The target is the molybdopterin synthase sulfur carrier subunit from Araneoidea.

Target sequence: MQEDKVCVKLLFFAKAREVMGKHEMDVLFSPGPYDSKTLRHKVLNSCKDLMPIAESFILALNEEYTDNMTEFSLKDKDEIAVIPPLSGG

Starting nanobody, numbered sequentially along the chain: QVQLVESGGGLVQAGGSLRLSCAASGRTFSKYVIGWFRQAPGKEREIVGAIRLSKGSTYYADSVRGRVTISRDYAQNTVYLQMNSLKPEDTAVYYCAAMPPFVPGLWYHAEMYEYWGQGTQVTVSS

Structure prediction before any mutation:
Amino acid sequence: MQEDKVCVKLLFFAKAREVMGKHEMDVLFSPGPYDSKTLRHKVLNSCKDLMPIAESFILALNEEYTDNMTEFSLKDKDEIAVIPPLSGG
Amino acid sequence: QVQLVESGGGLVQAGGSLRLSCAASGRTFSKYVIGWFRQAPGKEREIVGAIRLSKGSTYYADSVRGRVTISRDYAQNTVYLQMNSLKPEDTAVYYCAAMPPFVPGLWYHAEMYEYWGQGTQVTVSS
Repeated sequence: MQEDKVCVKLLFFAKAREVMGKHEMDVLFSPGPYDSKTLRHKVLNSCKDLMPIAESFILALNEEYTDNMTEFSLKDKDEIAVIPPLSGG
Repeated sequence: QVQLVESGGGLVQAGGSLRLSCAASGRTFSKYVIGWFRQAPGKEREIVGAIRLSKGSTYYADSVRGRVTISRDYAQNTVYLQMNSLKPEDTAVYYCAAMPPFVPGLWYHAEMYEYWGQGTQVTVSS
């Protein structure tokens, strides 16, 4: 019955991958609700190695940027991309 | 984890055609974006194009517009880069790379690609 958490996958790109030392990790988060700011804080609390880029990374939930969303909930197997500023291609 | 191996490079005359292959091994091939990049001597690596494997959507750099086609073969876990009307300036080492998962608007950024092949040389003579 009561599992108050969902298992989501964090994906780390570029500088975020470098500071975390890994490409991805599974984490247990409450399902929400969230907005972009509260999800960012949740990710930072779970991933302290992200602090060097804490003010500059953005998040995408299942291939949609969270800054384009007003309120959302997380589900099992959701994917959250952690995207730092990129220097160009 | 995925491993990528390019093949099909070689010497070709200007105006000719060449097809490169990117063979992937790994259990989650269909979830990736496969991008093709190239790097000429002394130049920065640049995007050629990409394909979102789950949907088949393709994306192309302006520098190759109208001259390349990216396709996929799920049965062989292979992505192809068909290049036509080749020019000497297309001479470069060509790399395939994988970005898991697709992030809209970022397909052209090499920094988003996690896995890279070893590269295959394409030389276009005049």

All structures and effects here come from a prediction model, and real binding may differ.

The first variant, M99W+P104Y+E111F+E114T, underperforms the starting design in silico. All four swaps lie in CDR3, and the model can no longer place the nanobody with confidence. In the parent, Met99 grazes the target's Phe13, Pro104 meets its Glu63 and Tyr65, and Glu111 and Glu114 hydrogen-bond to its Ser87 and His23, respectively. Trading polar contacts for bulk may be the problem, but no single swap can be blamed.

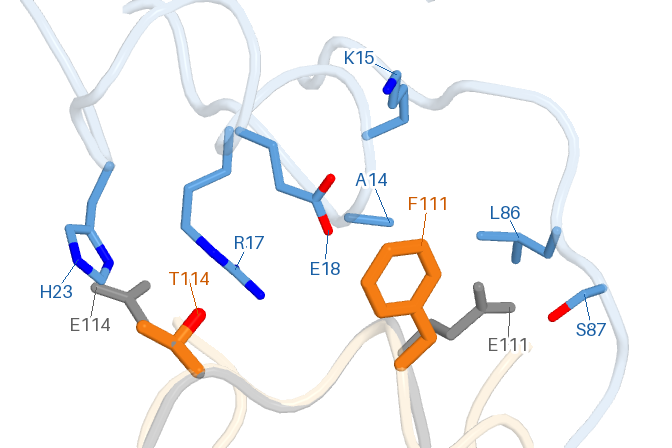
E111F and E114T laid onto the parent's pose near the target's Arg17, His23, Leu86 and Ser87, with old side chains gray, new ones orange and target residues blue. Here and below, any dashes link polar atoms that lie close in one sampled model; some don't hold up in repeat predictions, and the text doesn't count them.

R52L+F102N+L106I+E111W is expected to hurt, again leaving no reliable pose. It removes the salt bridge from Arg52, in CDR2, to the target's Glu63, along with the glutamate that bonds to the target's Ser87. It also alters the side chains resting on the target's Glu63, Ile83 and Leu86. The starting design remains the parent.

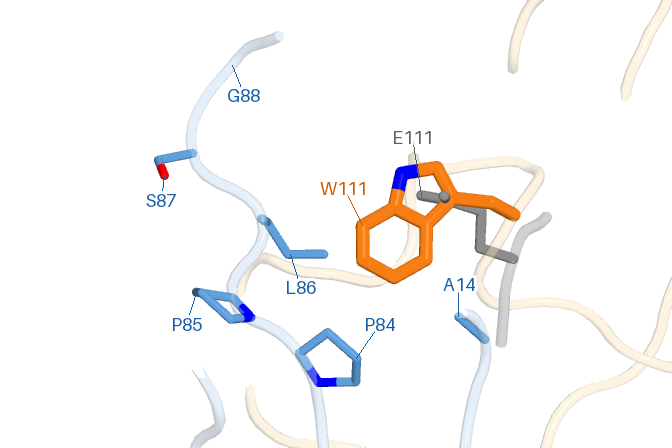
E111W beside the target's Ala14, Leu86 and Ser87.

With V103L, the modelled interface improves. Valine lies against the target's Phe13, Tyr65 and Ile83, whereas leucine sits by Glu63. Its CDR3 neighbors rearrange: Pro100 reaches Phe13 and Phe102 gains Ala60 and Tyr65, while Pro101 leaves Leu11 and Pro104 leaves Glu63 and Tyr65. The benefit probably comes from reseating the loop as a whole. This variant becomes the parent.

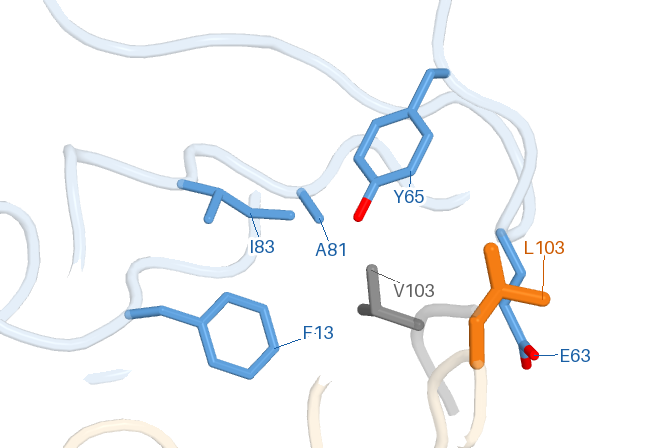
V103L among the target's Phe13, Glu63, Tyr65 and Ile83.

R52H is predicted to be damaging. Arginine forms a salt bridge with the target's Glu63, which the shorter, mostly neutral histidine only brushes. The binder's Lys55 takes over the pairing but apparently does not make up for it, and a backbone hydrogen bond from Glu111 to the target's Arg17 also goes.

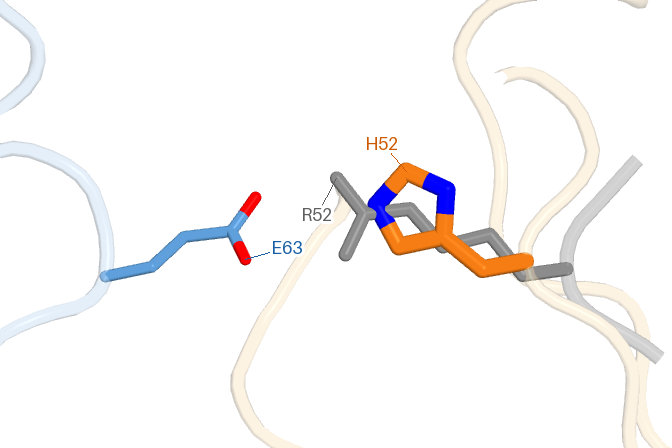
R52H opposite the target's Glu63.

L103Y underperforms in silico. Tyrosine gives up leucine's contact with the target's Glu63 to lie against Tyr65 and hydrogen-bond to it. A new hydrogen bond need not be a net gain, and the rigid ring may suit this part of the loop less well than leucine.

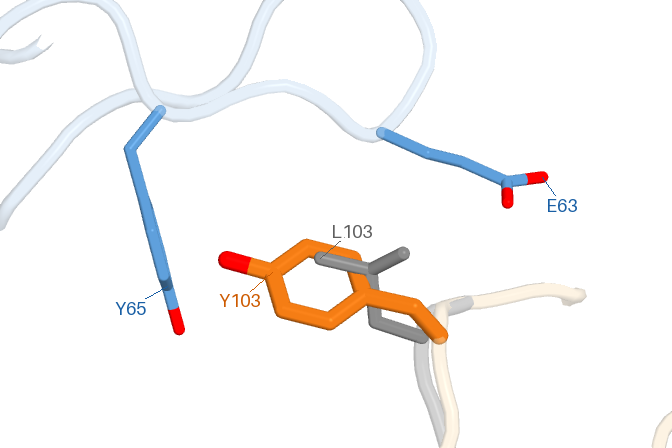
L103Y with the target's Glu63 and Tyr65.

P100Y+P101L+Y108R+E114V is predicted to be tolerated, with no clear change overall. Tyr100 trades proline's contact with the target's Phe13 for Leu11 and hydrogen bonds to His23 and Glu24. Leu101 reaches much further than proline, covering Phe13, Glu63 and Ala81. Against that, Val114 cannot hydrogen-bond to His23, Arg108 loses tyrosine's faint touch on Gly89, and Phe102 exchanges its packing on Ala60, Glu63 and Tyr65 for a backbone bond to Glu63. Gains and losses seem to cancel, and the parent stays.

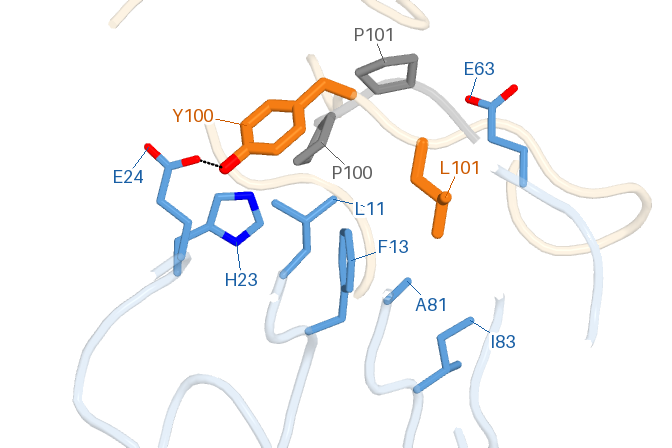
P100Y and P101L near the target's Leu11, Phe13, His23, Glu24 and Glu63.

The modelled interface deteriorates with F102H. The parent's phenylalanine spreads across the target's Ala60, Glu63, Tyr65 and Ile83. Histidine moves to Phe13 and Ala81, and the binder's Tyr115 slips off His23. A smaller, more polar ring is likely a poor match for this largely hydrophobic patch.

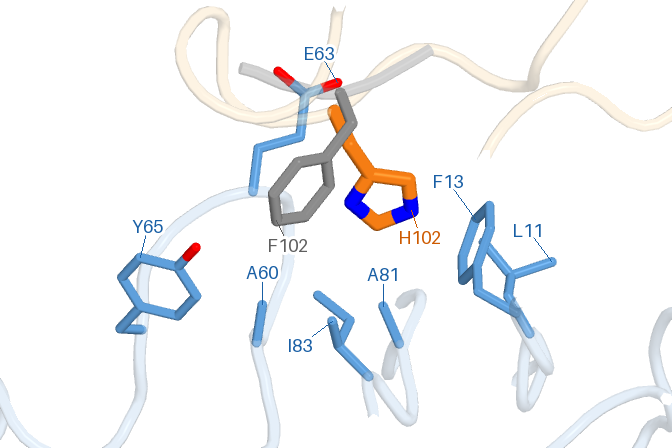
F102H amid the target's Phe13, Ala60, Tyr65, Ala81 and Ile83.

P100R outperforms the parent in silico by a wide margin. Where proline meets only the target's Phe13, arginine also lies along Leu11 and His23, hydrogen-bonds to the backbone of Phe12 and His23, and forms a salt bridge with Glu24. Its long aliphatic stem and charged tip plausibly suit a hydrophobic surface with a polar rim. That seems to outweigh both the nearby positive charge of the target's Arg17 and the loss of Glu111's backbone bond to it. Arg100 is carried forward.

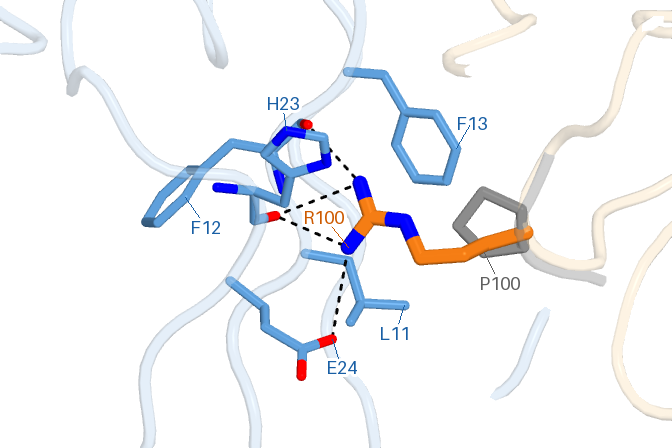
P100R with the target's Leu11, Phe12, Phe13, His23 and Glu24.

E114S is expected to hurt badly. In this parent, Glu114 forms a salt bridge with the target's Arg17 and a hydrogen bond with His23, whereas serine merely touches His23. The binder's Arg100 shifts too, leaving Phe12 and Phe13 and pairing with Glu79. The glutamate may help hold Arg100 in place here by offsetting the charge of Arg17.

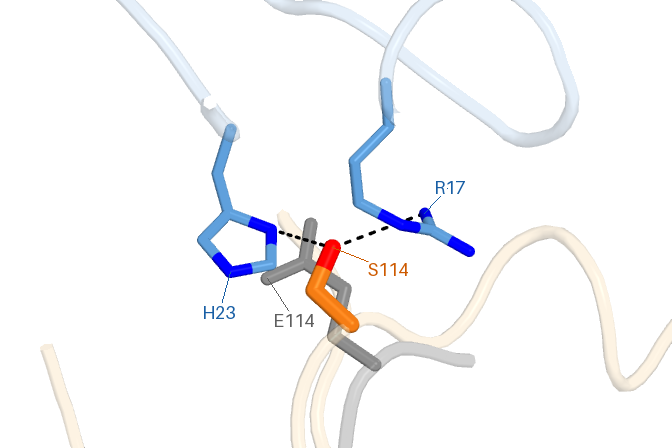
E114S beside the target's Arg17 and His23.

L106E is predicted to be severely damaging. Leucine, midway along CDR3, nestles against the target's Ile83 and Leu86. Glutamate abandons both for a hydrogen bond to Tyr65, and Arg100 loses some of its hold on the target's Phe12 and His23. A carboxylate is presumably a poor neighbor for these aliphatic side chains.

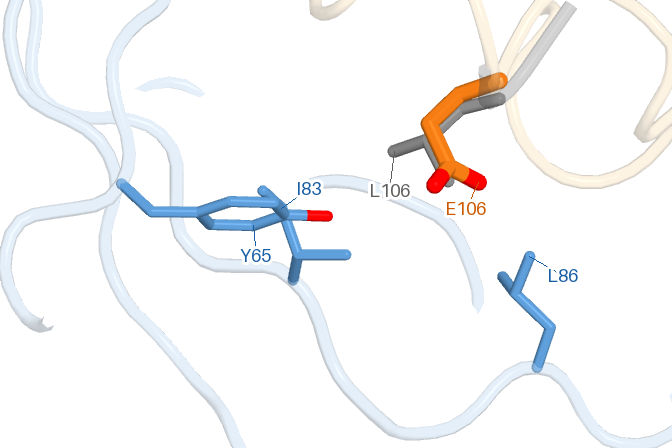
L106E near the target's Tyr65, Ile83 and Leu86.

With F102I, the modelled interface deteriorates sharply. Phenylalanine by now spans the target's Ala60, Glu63, Tyr65, Ala81 and Ile83, while isoleucine reaches only Phe13 and Ile83. Arg100 again loses its bond to the target's Phe12. Taken with the histidine result, this suggests that the position needs a broad nonpolar ring, and that hydrophobicity alone is not enough.

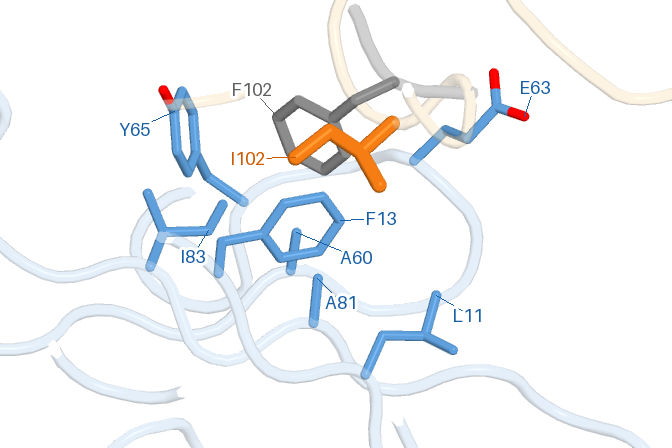
F102I among the target's Phe13, Ala60, Tyr65, Ala81 and Ile83.

E114L underperforms heavily in silico. Like serine, leucine stays in touch with the target's His23 but forfeits the hydrogen bond and the Arg17 salt bridge. Arg100 turns toward the target's Glu79 and drops its bonds to the backbone of Phe12 and His23. New contacts from the binder's Tyr108 and His109 to Gly89, at the target's C-terminus, do not appear to compensate.

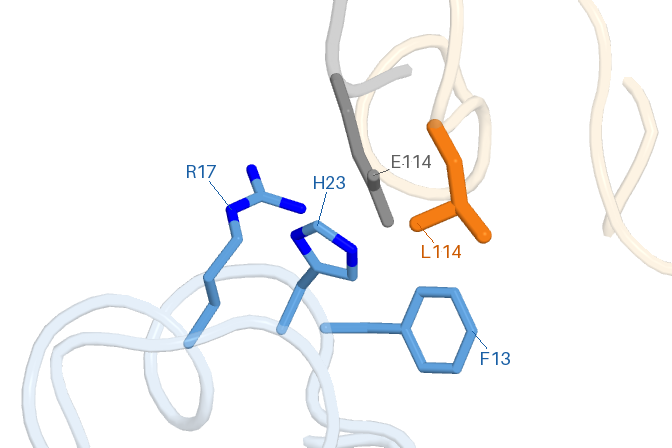
E114L with the target's Phe13, Arg17 and His23.

S30G+P101V+G105D+E114S is predicted to be advantageous. Position 30, in CDR1, stays clear of the target before and after. Val101 settles on the target's Phe13, where proline only skimmed Glu63, and Asp105 rests against Tyr65 and hydrogen-bonds to it, where glycine made no lasting contact. Ser114 now hydrogen-bonds to Arg17. Meanwhile Arg100 swaps its bonds to the target's backbone for a salt bridge with Glu79, Phe102 gains a backbone bond to Glu63, and Leu103 reaches Ala60.

E114S was very costly alone, so its effect evidently depends on the surrounding loop. This comparison cannot apportion the credit, and all four swaps pass into the new parent.

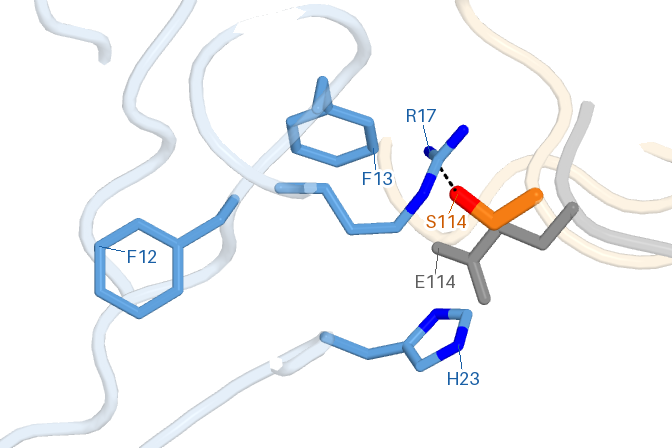
E114S near the target's Phe12, Phe13, Arg17 and His23.

D105P is expected to hurt considerably. Proline loses aspartate's hydrogen bond and packing with the target's Tyr65 and finds no other partner. Much of the parent's arrangement unravels too: Val101 leaves Phe13, Phe102 loses its backbone bond to Glu63, and Leu103 leaves Ala60. Asp105 may therefore support this loop shape, although proline's backbone constraint could itself be responsible.

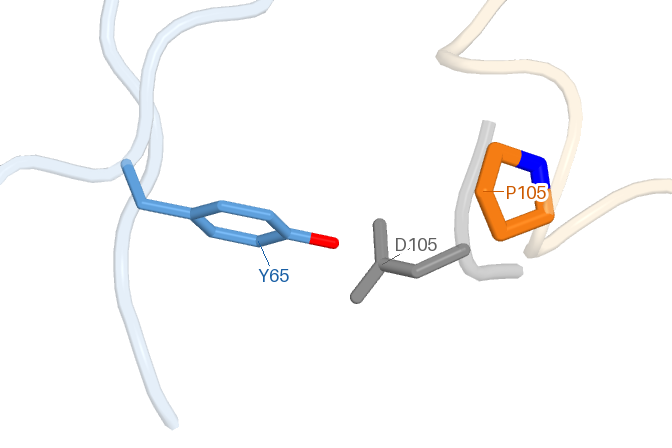
D105P beside the target's Tyr65.

On this parent, L103Y is predicted to be strongly damaging. Tyrosine keeps leucine's contacts with the target's Ala60, Glu63 and Tyr65, and even adds Ile83. The losses lie elsewhere: Arg100 comes off Phe13, and the hydrogen bonds from Phe102 to Glu63 and from Ser114 to Arg17 disappear. The larger ring probably fits only by displacing the rest of CDR3.

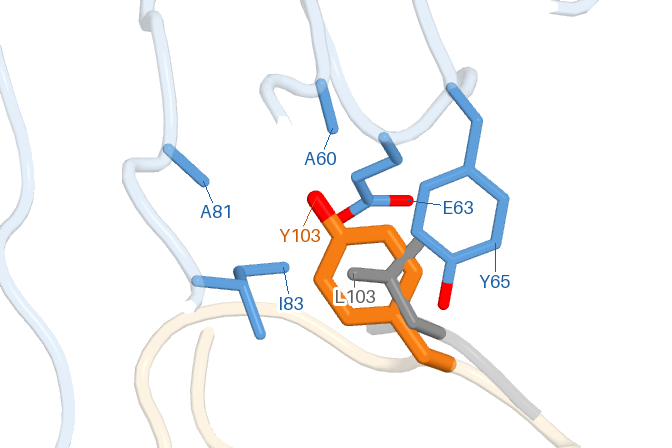
L103Y against the target's Ala60, Glu63, Tyr65 and Ile83.

L106A+E111A+S114H+Y115W falls far below the parent in silico. Ala106 is too short to keep leucine's contact with the target's Ile83. Ala111 touches Ala14 in place of Leu86 and Ser87, and Trp115 stays on His23 without tyrosine's hydrogen bond. His114 trades serine's bond to Arg17 for one to the Phe12 backbone and spreads onto Phe13, which Arg100 vacates. The two alanines are plausible culprits, but neither is tested alone.

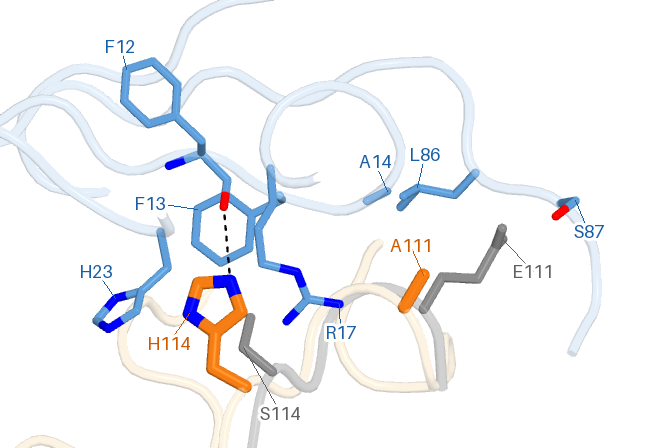
S114H and E111A near the target's Phe12, Phe13, Ala14, Arg17, Leu86 and Ser87.

The modelled interface deteriorates greatly with L103Y+H109M+E111V+S114Y, to the point that no pose can be trusted. Besides bringing in Tyr103, already unfavorable alone, it replaces the histidine lying on the target's Leu86 and the side chains that hydrogen-bond to its Ser87 and Arg17. Without a dependable structure, their separate costs are unknown.

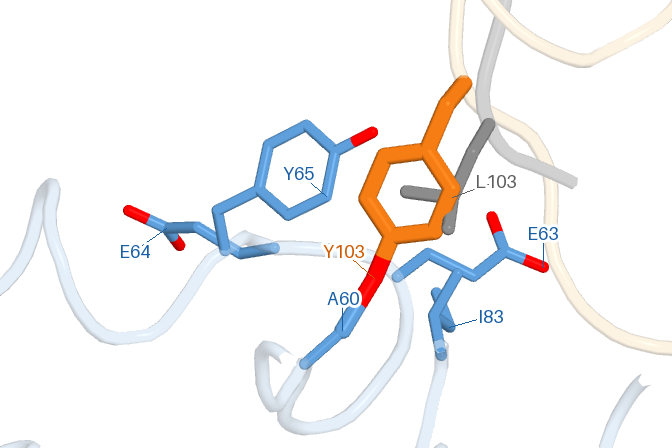
L103Y near the target's Ala60, Glu63, Tyr65 and Ile83.

V101Q is expected to hurt. Valine sits on the ring of the target's Phe13, whereas the longer, polar glutamine lies toward Leu11 and Glu63. The neighboring Phe102 loses its backbone bond to Glu63, which hints that nonpolar contact at position 101 helps position the main chain.

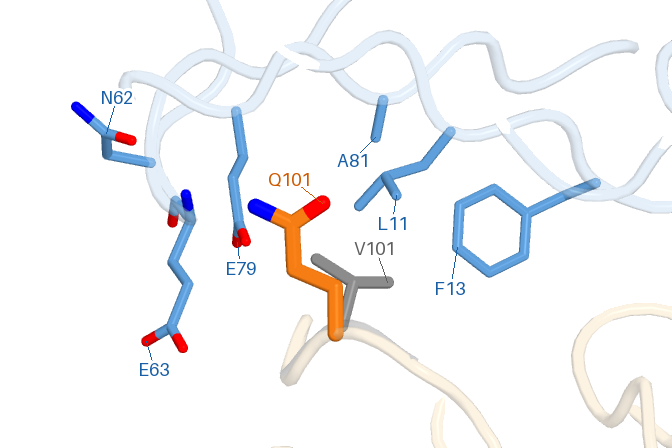
V101Q with the target's Leu11, Phe13 and Glu63.

V101T also underperforms in silico. Threonine has nearly valine's shape, with a hydroxyl in place of a methyl, yet it leaves the target's Phe13 and only grazes Glu63. Phe102 trades its backbone bond for side-chain contacts, while Leu103 and Asp105 lose packing against the target's Ala60 and Tyr65, respectively. With size nearly unchanged, polarity is the likely cause.

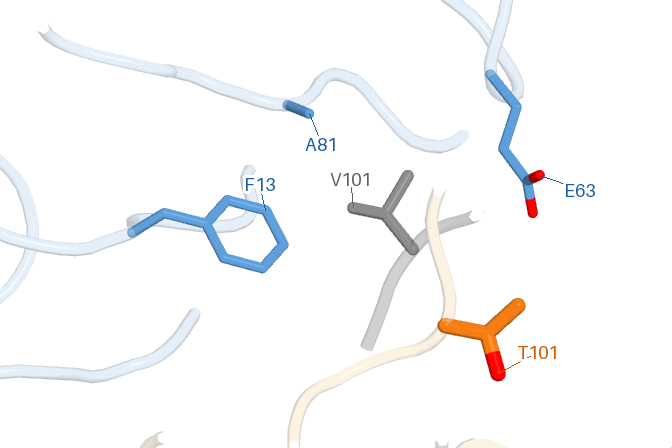
V101T near the target's Phe13, Glu63 and Ala81.

The best design overall carries S30G+P100R+P101V+V103L+G105D+E114S. It far outperforms the starting nanobody in silico, and its interface is predicted with confidence.

Final sequence: QVQLVESGGGLVQAGGSLRLSCAASGRTFGKYVIGWFRQAPGKEREIVGAIRLSKGSTYYADSVRGRVTISRDYAQNTVYLQMNSLKPEDTAVYYCAAMRVFLPDLWYHAEMYSYWGQGTQVTVSS

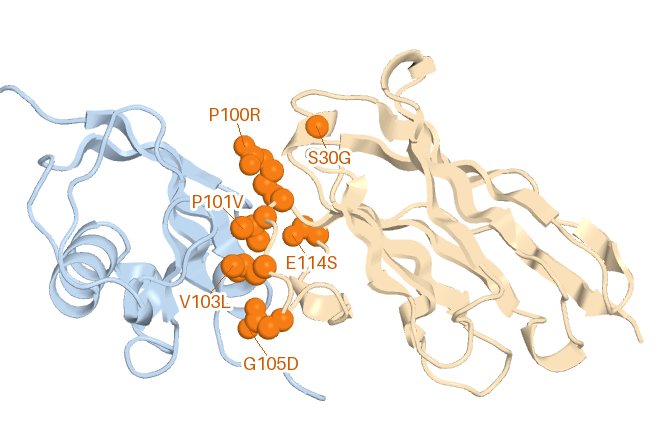
The final complex, with the target pale blue, the binder pale orange and the side chains that differ from the start as orange spheres.

The predictions favor a CDR3 that covers the target's hydrophobic strand residues, chiefly Leu11, Phe13, Ala60 and Ile83, and extends to Leu86. On the binder, that means a long arginine at 100, a nonpolar residue such as valine at 101, and leucine at 103 and 106, with Met112 bridging the target's Phe13, Ile83 and Leu86. Phenylalanine is preferred at 102, although its alternatives were tried only before the loop's last rearrangement.

Around this core, the modelled interface pairs the binder's Arg52 with the target's Glu63, Arg100 and Lys31 with Glu79, Asp105 with Tyr65, Glu111 with Ser87, and Tyr115 with His23. Glu111 is never changed alone, but every variant replacing it fares worse. Position 114 depends on context, and in the strongest designs it offers a polar partner to the target's Arg17, as glutamate or, with the accompanying swaps, serine.

The predictions argue against polar side chains at 101, histidine or isoleucine at 102, tyrosine at 103, proline at 105, an acid at 106 and histidine at 52. They also argue against judging a swap by its own contacts, since an apparent local gain can come with losses along the rest of the loop.